# Peptidase A2 domain: learning a binding site one substitution at a time

Target, a Peptidase A2 domain-containing protein from Glomeromycetes: MKSFSCKINKVPVTVILDSGANCNVIGDEVVNGVGLKIDDTSDTEIYNPSKFDILGVIREIEISILSQGPKWKQVKITDIFVSNQSQLKFVLVLGQPWFQENAMKVDFPNKTLTLLDGTNISLVIGPGIPPPTQLNQ

Starting nanobody: QVQLVESGGGLVRPGGSLRLSCAASGSIFGVKVMGWYRQAPGKQRELVARILDDGDIEYADSVKGRFTISRDNAKNAVYLQMNSLKPEDTAVYYCNAVIDGEIITFYWGQGTQVTVSS

In silico complex, binder last:
């Protein structure tokens, strides 16, 4: 499991990198704890690829990541599904849509995520929290 | 492993004051943020006030100038002094703590009711 720390609304949040996940997911405890508002999508058909129930969608958030420089990097995440699954309640999961737009590589020996603009982010690698794609069981 | 216990809620007339207290118990290393949120019936939980990890304090616009948050790091406690209370402040008030452990986790108290009415 690959993770790093970010800030959302100046509050620390754990980010899980899961390139196998088909969507971005945020736990409801994070939404409540940082003060995010779930977007009103009552008139919008929402495809939920995760096969588990969602509480709603947040269309866009901005996160702040401390790069290896060190330098704060602002990154936008779009189309984030809100989950109350117990394994996800405290995390932001960045899935395949985010990787396709933002990631150049993950360097496992050096524990580094490199973004397309060359920004390097230090990773924590461990057994940690299971990927969300395993939660539809 | 962390429990948050709120106290100090109650019934008060408009213009009155209340002081909320929240104490954390358990293994409480790595506390980054402590604060107060509130939830009125039929509404989402909203920020009232919080003290961030750099010491900065944030207030909701609706409470600025009336509410004051403070923190006692030795007791791992947070307080909310609520002055000039209005009926619109009626809600369940929740204590929150953000703790940096193996992962960053969010803890909530059980809530304490504040009712402002004639």
């Amino acid at each position: 499991m690959k993770s790093f720390s970010c800030k959302i609304n100046k509050v620390p949040v754990t980010v899980i990198l899961d390139s196998g996940a088909n969507c971005n997911v945020i736990g409801d405890e994070v939404v409540n704890g940082v003060g995010l508002k779930i977007d009103d999508t009552s008139d919008t058909e929402i495809y939920n690829p995760s096969k588990f129930d969602i509480l709603g969608v947040i269309r866009e958030i901005e996160i702040s990541i401390l790069s290896q420089g060190p330098k704060w990097k602002q990154v936008k995440i779009t189309d984030i599904f809100v989950s109350n699954q117990s394994q996800l309640k405290f995390v932001l999961v960045l899935g395949q849509p985010w990787f396709q737009e933002n990631a150049m590589k993950v360097d496992f020996p050096n524990k580094t995520l490199t973004l397309l603009d060359g920004t390097n982010i230090s990773l924590v690698i461990g057994p940690g929290i299971p990927p969300p794609t395993q939660l539809n069981q | 492993q962390v429990q948050l216990v709120e106290s100090g809620g109650g019934l008060v007339r408009p213009g009155g004051s209340l002081r909320l207290s929240c104490a954390a118990s358990g293994s409480i290393f790595g506390v980054k943020v402590m604060g107060w949120y509130r939830q009125a019936p039929g509404k989402q939980r909203e920020l009232v006030a919080r003290i961030l990890d750099d010491g900065d304090i944030e207030y909701a616009d609706s409470v600025k100038g009336r509410f004051t948050i403070s923190r006692d790091n030795a007791k791992n406690a947070v307080y909310l002094q609520m002055n000039s209370l209005k009926p619109e402040d009626t809600a369940v008030y929740y204590c929150n703590a953000v703790i940096d452990g193996e992962i960053i986790t969010f803890y909530w108290g059980q809530g304490t009711q504040v009712t402002v009415s004639s």

## The site

Peptidase A2 proteins are aspartic proteases, related to those of retroviruses. The nanobody meets this one on the strand V11 to T14, the helix residues E29 to V34, and the nearby loop residues N9, K10, F90 and I129. Residues are counted sequentially along each chain, not by an antibody scheme.

Most of the binder's contacts come from CDR3. V98 lies on target V11, I103 on T14 and I129, and I104 on P12 and V13, with I104's backbone also hydrogen bonding to T14. T105 touches F90. F106 has the widest reach: V11, V30, G33, V34 and F90. From CDR2, R50 hydrogen bonds to the backbone of N9, L52 covers K10, and D53 forms a salt bridge with K7. Framework residues Y37 and W108 reach the helix, at the G33 backbone and at E29, N32 and G33.

The complexes here are computer models, and every binding effect is a prediction scored from them, not a laboratory measurement.

## L52F

What happens when the CDR2 leucine that rests on target K10 becomes a larger, aromatic phenylalanine?

Very little: computed binding stays about level, and the working design keeps L52. In the model F52 still covers K10 and also reaches V11. Elsewhere, Q44 gains a hydrogen bond to the backbone of I38, and D56 a salt bridge with K10. One hydrophobic side chain has replaced another, which may be why the balance hardly shifts, though the extra contacts bring no predicted gain.

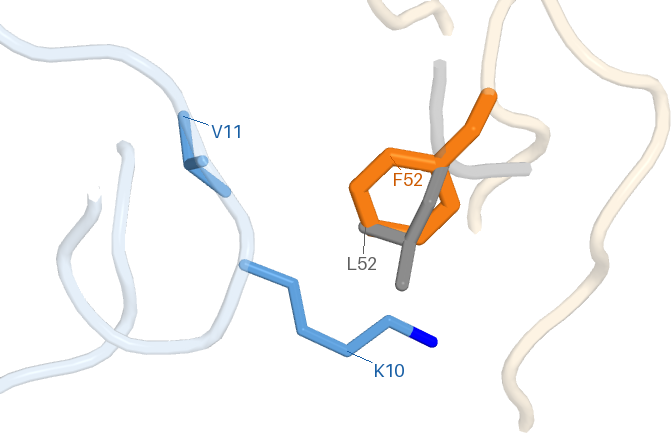
L52F in close-up, with the old side chain in gray, the new one in orange, and target residues K10 and V11 in blue. Only one of the repeated predictions is pictured each time, with dashes for its possible hydrogen bonds; the text goes by what most predictions agree on, which may be fewer bonds.

## R50S

R50, also in CDR2, uses its side chain to hydrogen bond to the backbone of N9. Can a short, uncharged serine stand in for it?

By the score this candidate is far inferior, so R50 stays. The model finds no reliable placement for the binder, and no new contacts can be read. Serine is much shorter than arginine and carries no charge, so it probably cannot span the same distance to the target.

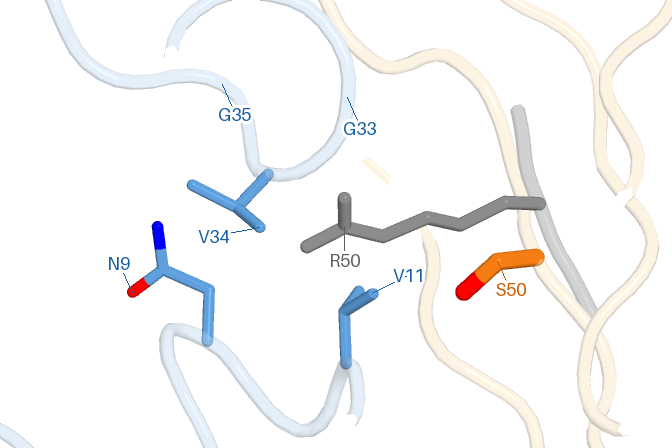
R50S in close-up, with target residues N9, V11, G33, V34 and G35.

## I104Q

I104 sits in CDR3 against P12 and V13, while its backbone hydrogen bonds to T14. Does a polar side chain of similar length serve as well as this greasy one?

Computed binding goes down sharply, and the working design is unchanged. Again the model gives no dependable pose. A likely reason is that glutamine's polar amide is poorly matched to the hydrophobic surface of P12 and V13.

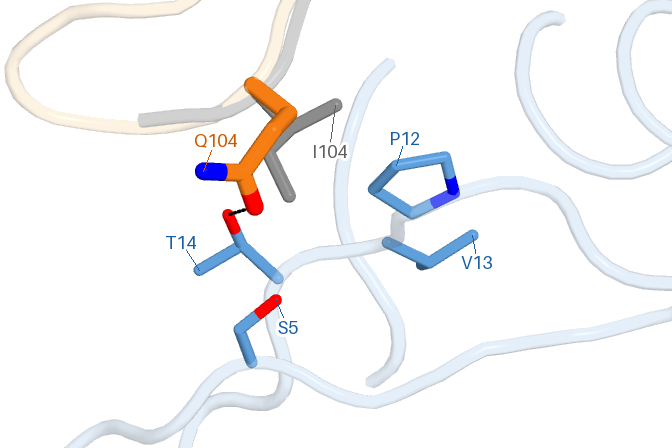
I104Q in close-up, with target residues S5, P12, V13 and T14.

## R50Y/L52V

Two CDR2 positions now change together. R50, bonded to the N9 backbone, becomes tyrosine, and L52, lying on K10, becomes valine. Can an aromatic ring and a smaller aliphatic group take over?

The pair is predicted to bind far less well, and neither substitution is kept. With no trustworthy pose, the new contacts are unknown. Tyrosine lacks arginine's positive charge, which may matter here, but the valine changed at the same time and the drop cannot be assigned to either one.

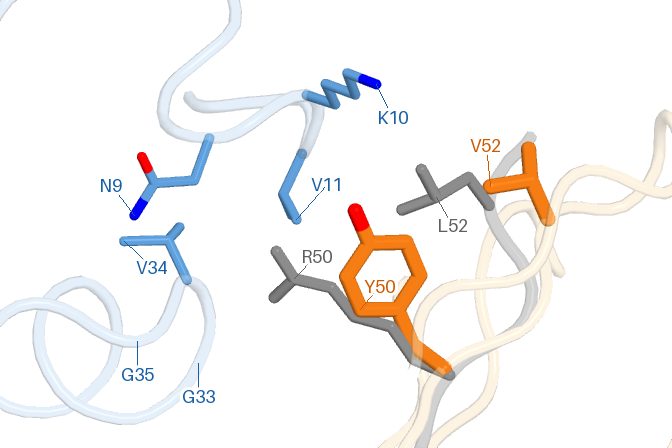
R50Y/L52V in close-up, laid onto the earlier design's pose, with target residues N9, K10, V11, G33, V34 and G35.

## I103N/F106M

In CDR3, I103 touches T14 and I129, and F106 touches V11, V30, G33, V34 and F90. How does the interface respond when the first becomes polar asparagine and the second flexible methionine?

It responds badly: the candidate is inferior by a wide margin in the computed ranking, and the working design stands. The model cannot place it with confidence. Asparagine gives up hydrophobic character and methionine gives up an aromatic ring. Either loss could contribute, and this candidate does not separate them.

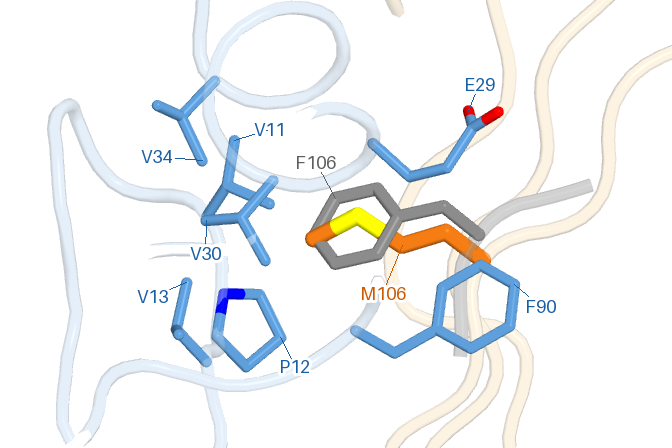
F106M in close-up, with target residues V11, P12, V13, E29, V30, V34 and F90.

## V98Y/T105Y

V98 is a compact CDR3 residue on target V11, and T105 touches F90. Is there room for a tyrosine at both places?

The predictions suggest not. Computed binding falls a long way, no secure pose emerges, and V98 and T105 both remain. Two much larger side chains at once may simply crowd the interface, although which of them does the harm is left open.

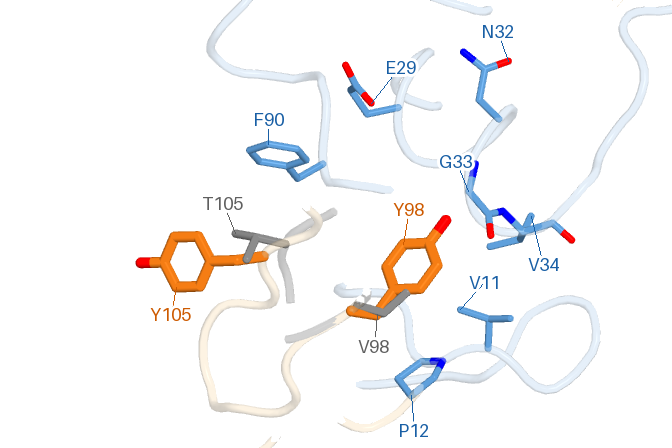
V98Y/T105Y in close-up, laid onto the earlier design's pose, with target residues V11, P12, E29, N32, G33, V34 and F90.

## E58S/I104A

E58, in CDR2, only grazes N9 and K10. I104 lies on P12 and V13 and hydrogen bonds to T14 through its backbone. What if both side chains shrink, to serine and alanine?

This candidate, too, scores far below the working design, which is retained. Its contacts cannot be read from so uncertain a model. Alanine leaves much less hydrophobic surface to cover P12 and V13, a plausible cause, but serine also removes a negative charge and the two effects are not isolated.

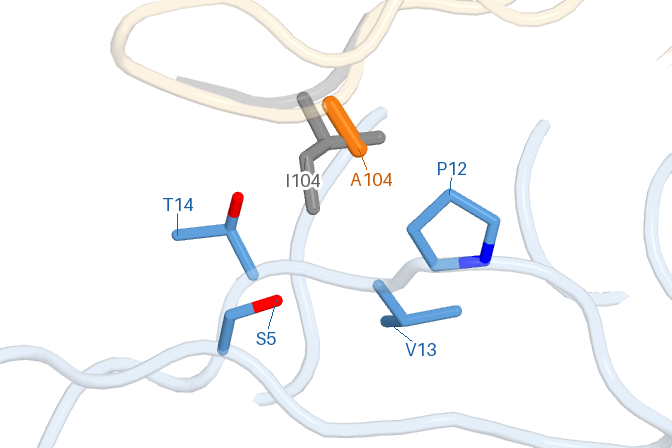
I104A in close-up, with target residues S5, P12, V13 and T14.

## V98M

V98 against target V11 comes up again, now by itself. Does a longer, unbranched but still hydrophobic methionine fit?

A large predicted loss follows, and valine stays. The model does not settle on a believable pose. Since methionine keeps the hydrophobic character, its extra length is the more likely problem, which would suggest that space beside V11 is limited.

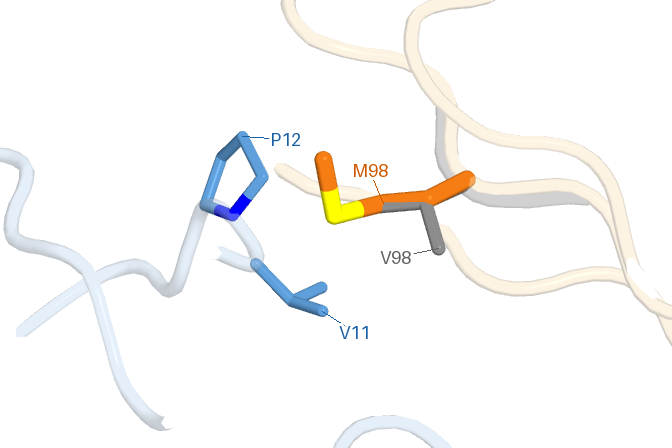
V98M in close-up, laid onto the earlier design's pose, with target residues V11 and P12.

## D53E

D53 in CDR2 holds a salt bridge with target K7. Does it matter if the same negative charge sits on a side chain one carbon longer?

Hardly at all. The score puts the two level, and D53 is retained. E53 makes the same salt bridge with K7, so the likely explanation is that the charge is preserved and the added length is tolerated.

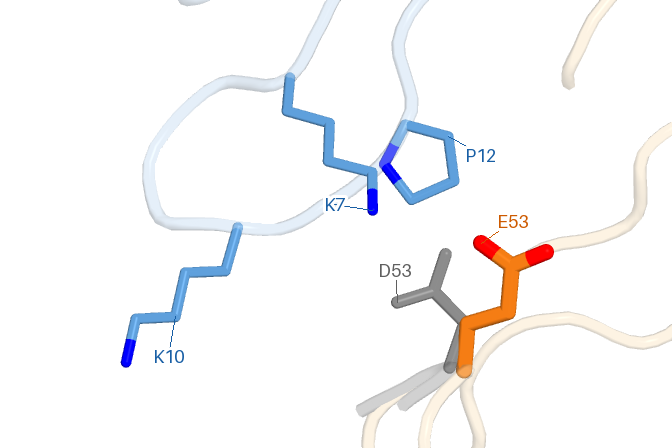
D53E in close-up, with target residues K7, K10 and P12.

## I103V

I103 rests on T14 and I129. How much does the interface notice if it loses a single carbon and becomes valine?

Enough to register: computed binding goes down, though without the collapse seen in several other candidates, and I103 stays. V103 still touches both T14 and I129. The list of contacts therefore does not account for the drop, but valine's smaller hydrophobic surface may cover those neighbors less fully.

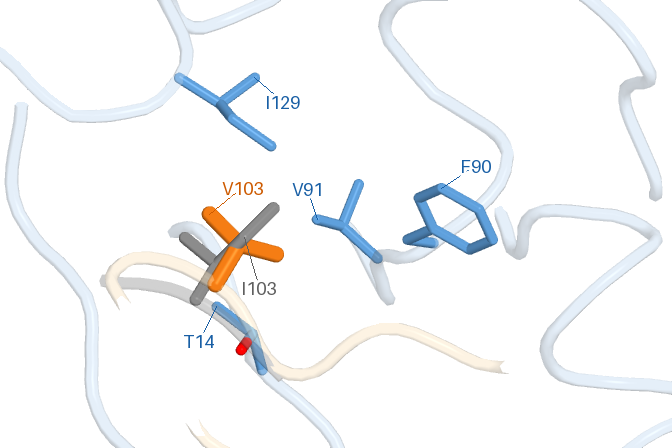
I103V in close-up, with target residues T14, F90, V91 and I129.

## F106L

F106 spans V11, V30, G33, V34 and F90. If the side chain stays hydrophobic but loses its aromatic ring, can leucine hold this spot?

Predicted binding drops steeply, and the working design keeps F106. No firm pose is available for L106. Because leucine is still hydrophobic, the missing ring is the likelier cause, perhaps because the flat aromatic surface suits this stretch between strand, helix and F90.

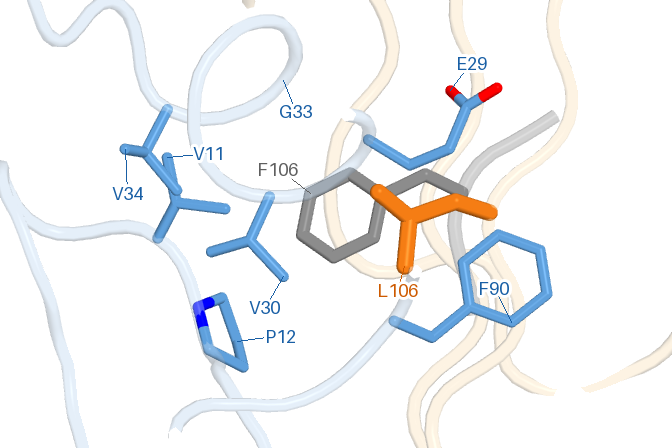
F106L in close-up, laid onto the earlier design's pose, with target residues V11, P12, E29, V30, G33, V34 and F90.

## F106Y

The same phenylalanine can also keep its ring and gain a hydroxyl. What does tyrosine do among V11, V30, G33, V34 and F90?

Here computed binding goes up, and F106Y is carried forward into the working design. Y106 hydrogen bonds to the backbone of P12 and lies against E29, V30, G33 and F90. W108 loses its hydrogen bond to E29. The probable benefit is that tyrosine keeps the aromatic surface while adding a polar group that finds a partner.

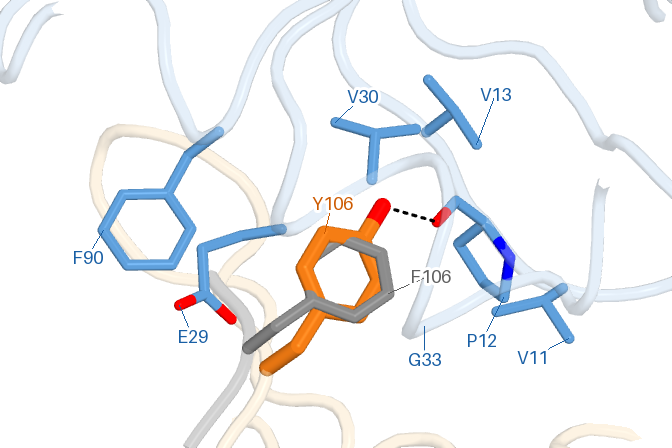
F106Y in close-up, with target residues V11, P12, V13, E29, V30, G33 and F90.

## L52F beside Y106

With Y106 in place, L52 still lies on K10. Does exchanging it for phenylalanine give the same result as before?

Not quite. This time the candidate is inferior by the score, and L52 stays. F52 again touches K10 and V11, Q44 contacts K37 and the backbone of I38, and D56 pairs with K10, but D53 loses its salt bridge with K7. That lost charge pair may contribute. Otherwise the contacts, several of them new, do not explain the decline.

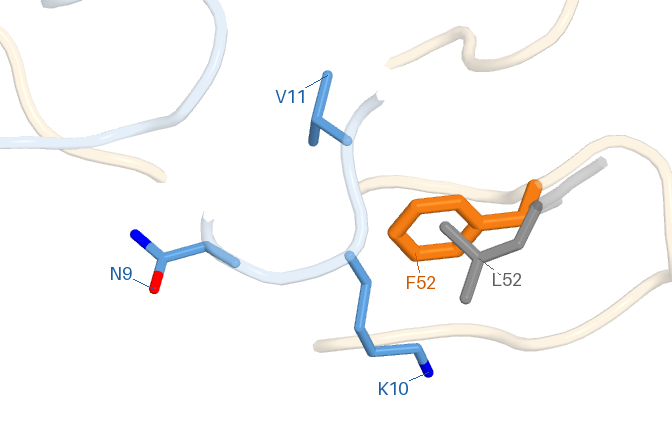
L52F in close-up, with target residues N9, K10 and V11.

## D100E

D100 is a CDR3 residue with no steady contact to the target. Can lengthening it by one carbon, with its charge unchanged, make any difference?

It can, according to the prediction: the candidate is superior, and D100E joins F106Y in the working design. Yet E100 has no steady target contact either, so the modelled interface offers no explanation for the gain.

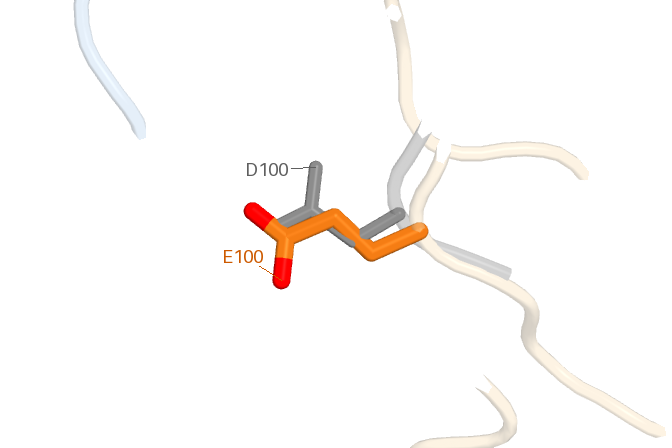
D100E in close-up, with no target residue close enough to be drawn.

## E58Q/I104V

In the working design E58 now forms a salt bridge with K10, while I104 keeps its place on P12 and V13 and its backbone bond to T14. What follows if E58 gives up its charge to become glutamine and I104 is trimmed to valine?

Computed binding rises again, and both substitutions are carried forward. Q58 hydrogen bonds to the backbone of N9, and V104 repeats every contact of I104. Around them, R50 moves its hydrogen bond from the N9 backbone to that of V34, D56 pairs with K10, and E100 hydrogen bonds to S5. The D53 salt bridge with K7 disappears, so that bridge is evidently not essential to a better score. The new polar contacts may outweigh the lost ones, but the share owed to each substitution is unknown.

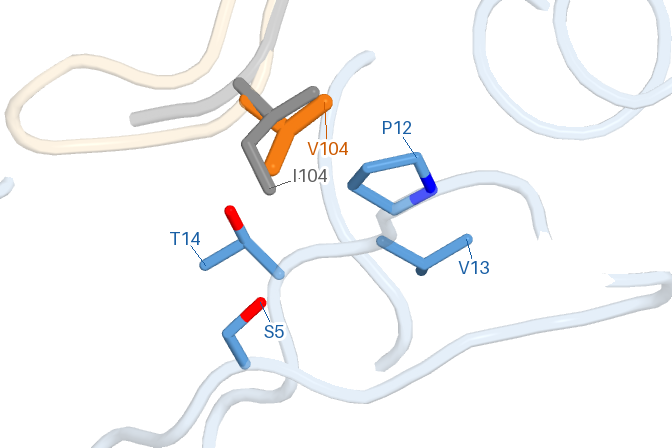
I104V in close-up, with target residues S5, P12, V13 and T14.

## R50K/I103L

R50 now touches V11 and hydrogen bonds to the V34 backbone, and I103 still covers T14 and I129. Are close relatives, lysine for arginine and leucine for isoleucine, good enough?

Far from it, in the computed ranking: the candidate falls well behind, and the working design keeps both residues. No pose can be relied on. Lysine retains the positive charge but has fewer hydrogen-bonding groups than arginine, and leucine differs from isoleucine in shape. Either could matter, and the pair does not say which.

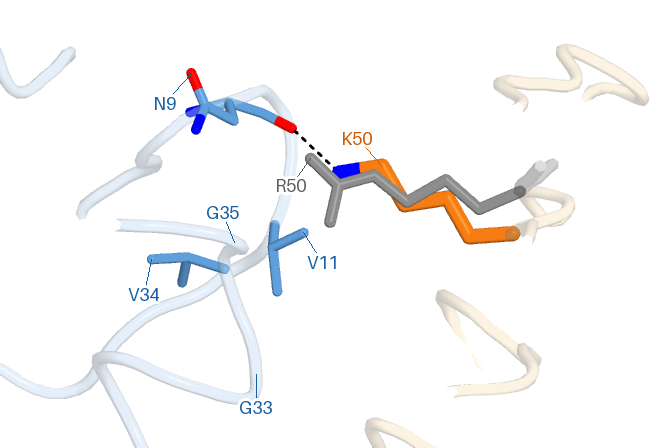
R50K in close-up, with target residues N9, V11, G33, V34 and G35.

## The best design

The best design overall is the starting nanobody with E58Q, D100E, I104V and F106Y. Its predicted binding is far better than the start's.

Final nanobody: QVQLVESGGGLVRPGGSLRLSCAASGSIFGVKVMGWYRQAPGKQRELVARILDDGDIQYADSVKGRFTISRDNAKNAVYLQMNSLKPEDTAVYYCNAVIEGEIVTYYWGQGTQVTVSS

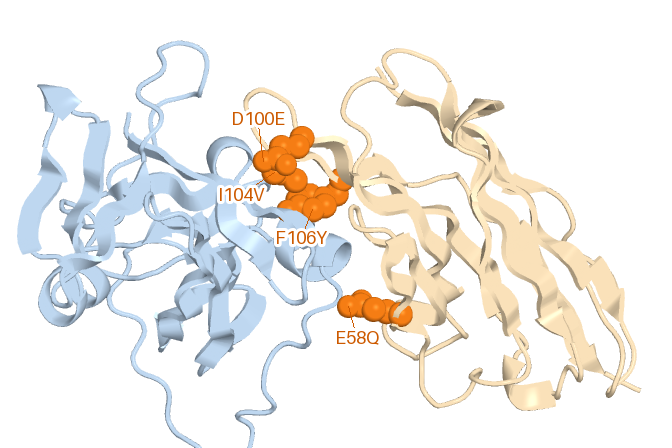
The whole final complex, with the target in pale blue, the binder in pale orange, and the side chains that differ from the start as orange spheres.

## What this target wants from a binder

The predictions favor a hydrophobic CDR3 laid along the strand V11 to T14, with well-placed polar groups around it.

Position 106 gives the clearest lesson. It calls for an aromatic ring, and tyrosine, which also reaches the P12 backbone, is favored over phenylalanine. Leucine fails there alone, and methionine fails in a pair. At 104, facing P12 and V13, a branched aliphatic side chain works: isoleucine and valine both serve, glutamine does not, and alanine does poorly alongside another change. Position 98, on V11, favors compact valine, since methionine is strongly disfavored and tyrosine fails in company. At 103, by T14 and I129, isoleucine is the best residue tried. Valine costs something, while asparagine and leucine were seen only in losing pairs.

In CDR2, arginine at 50 looks important for reaching the backbone of N9 or V34. Serine fails alone, and tyrosine and lysine fail in pairs. Leucine at 52 is a sound cover for K10, with phenylalanine neutral at first and worse later. Acidic residues suit the lysines K7 and K10, though the exact pairing can shift: aspartate and glutamate are equivalent at 53, and D56 can take over K10. Glutamine at 58 and glutamate at 100 belong to the best design, but the first is untested apart from I104V, and the gain from the second came before it had any visible contact.

What to avoid, then, is polarity against P12 and V13, extra length beside V11, and the loss of the ring at 106 or of the arginine at 50. All of this remains a set of computed preferences, and whether any of these nanobodies binds is unknown.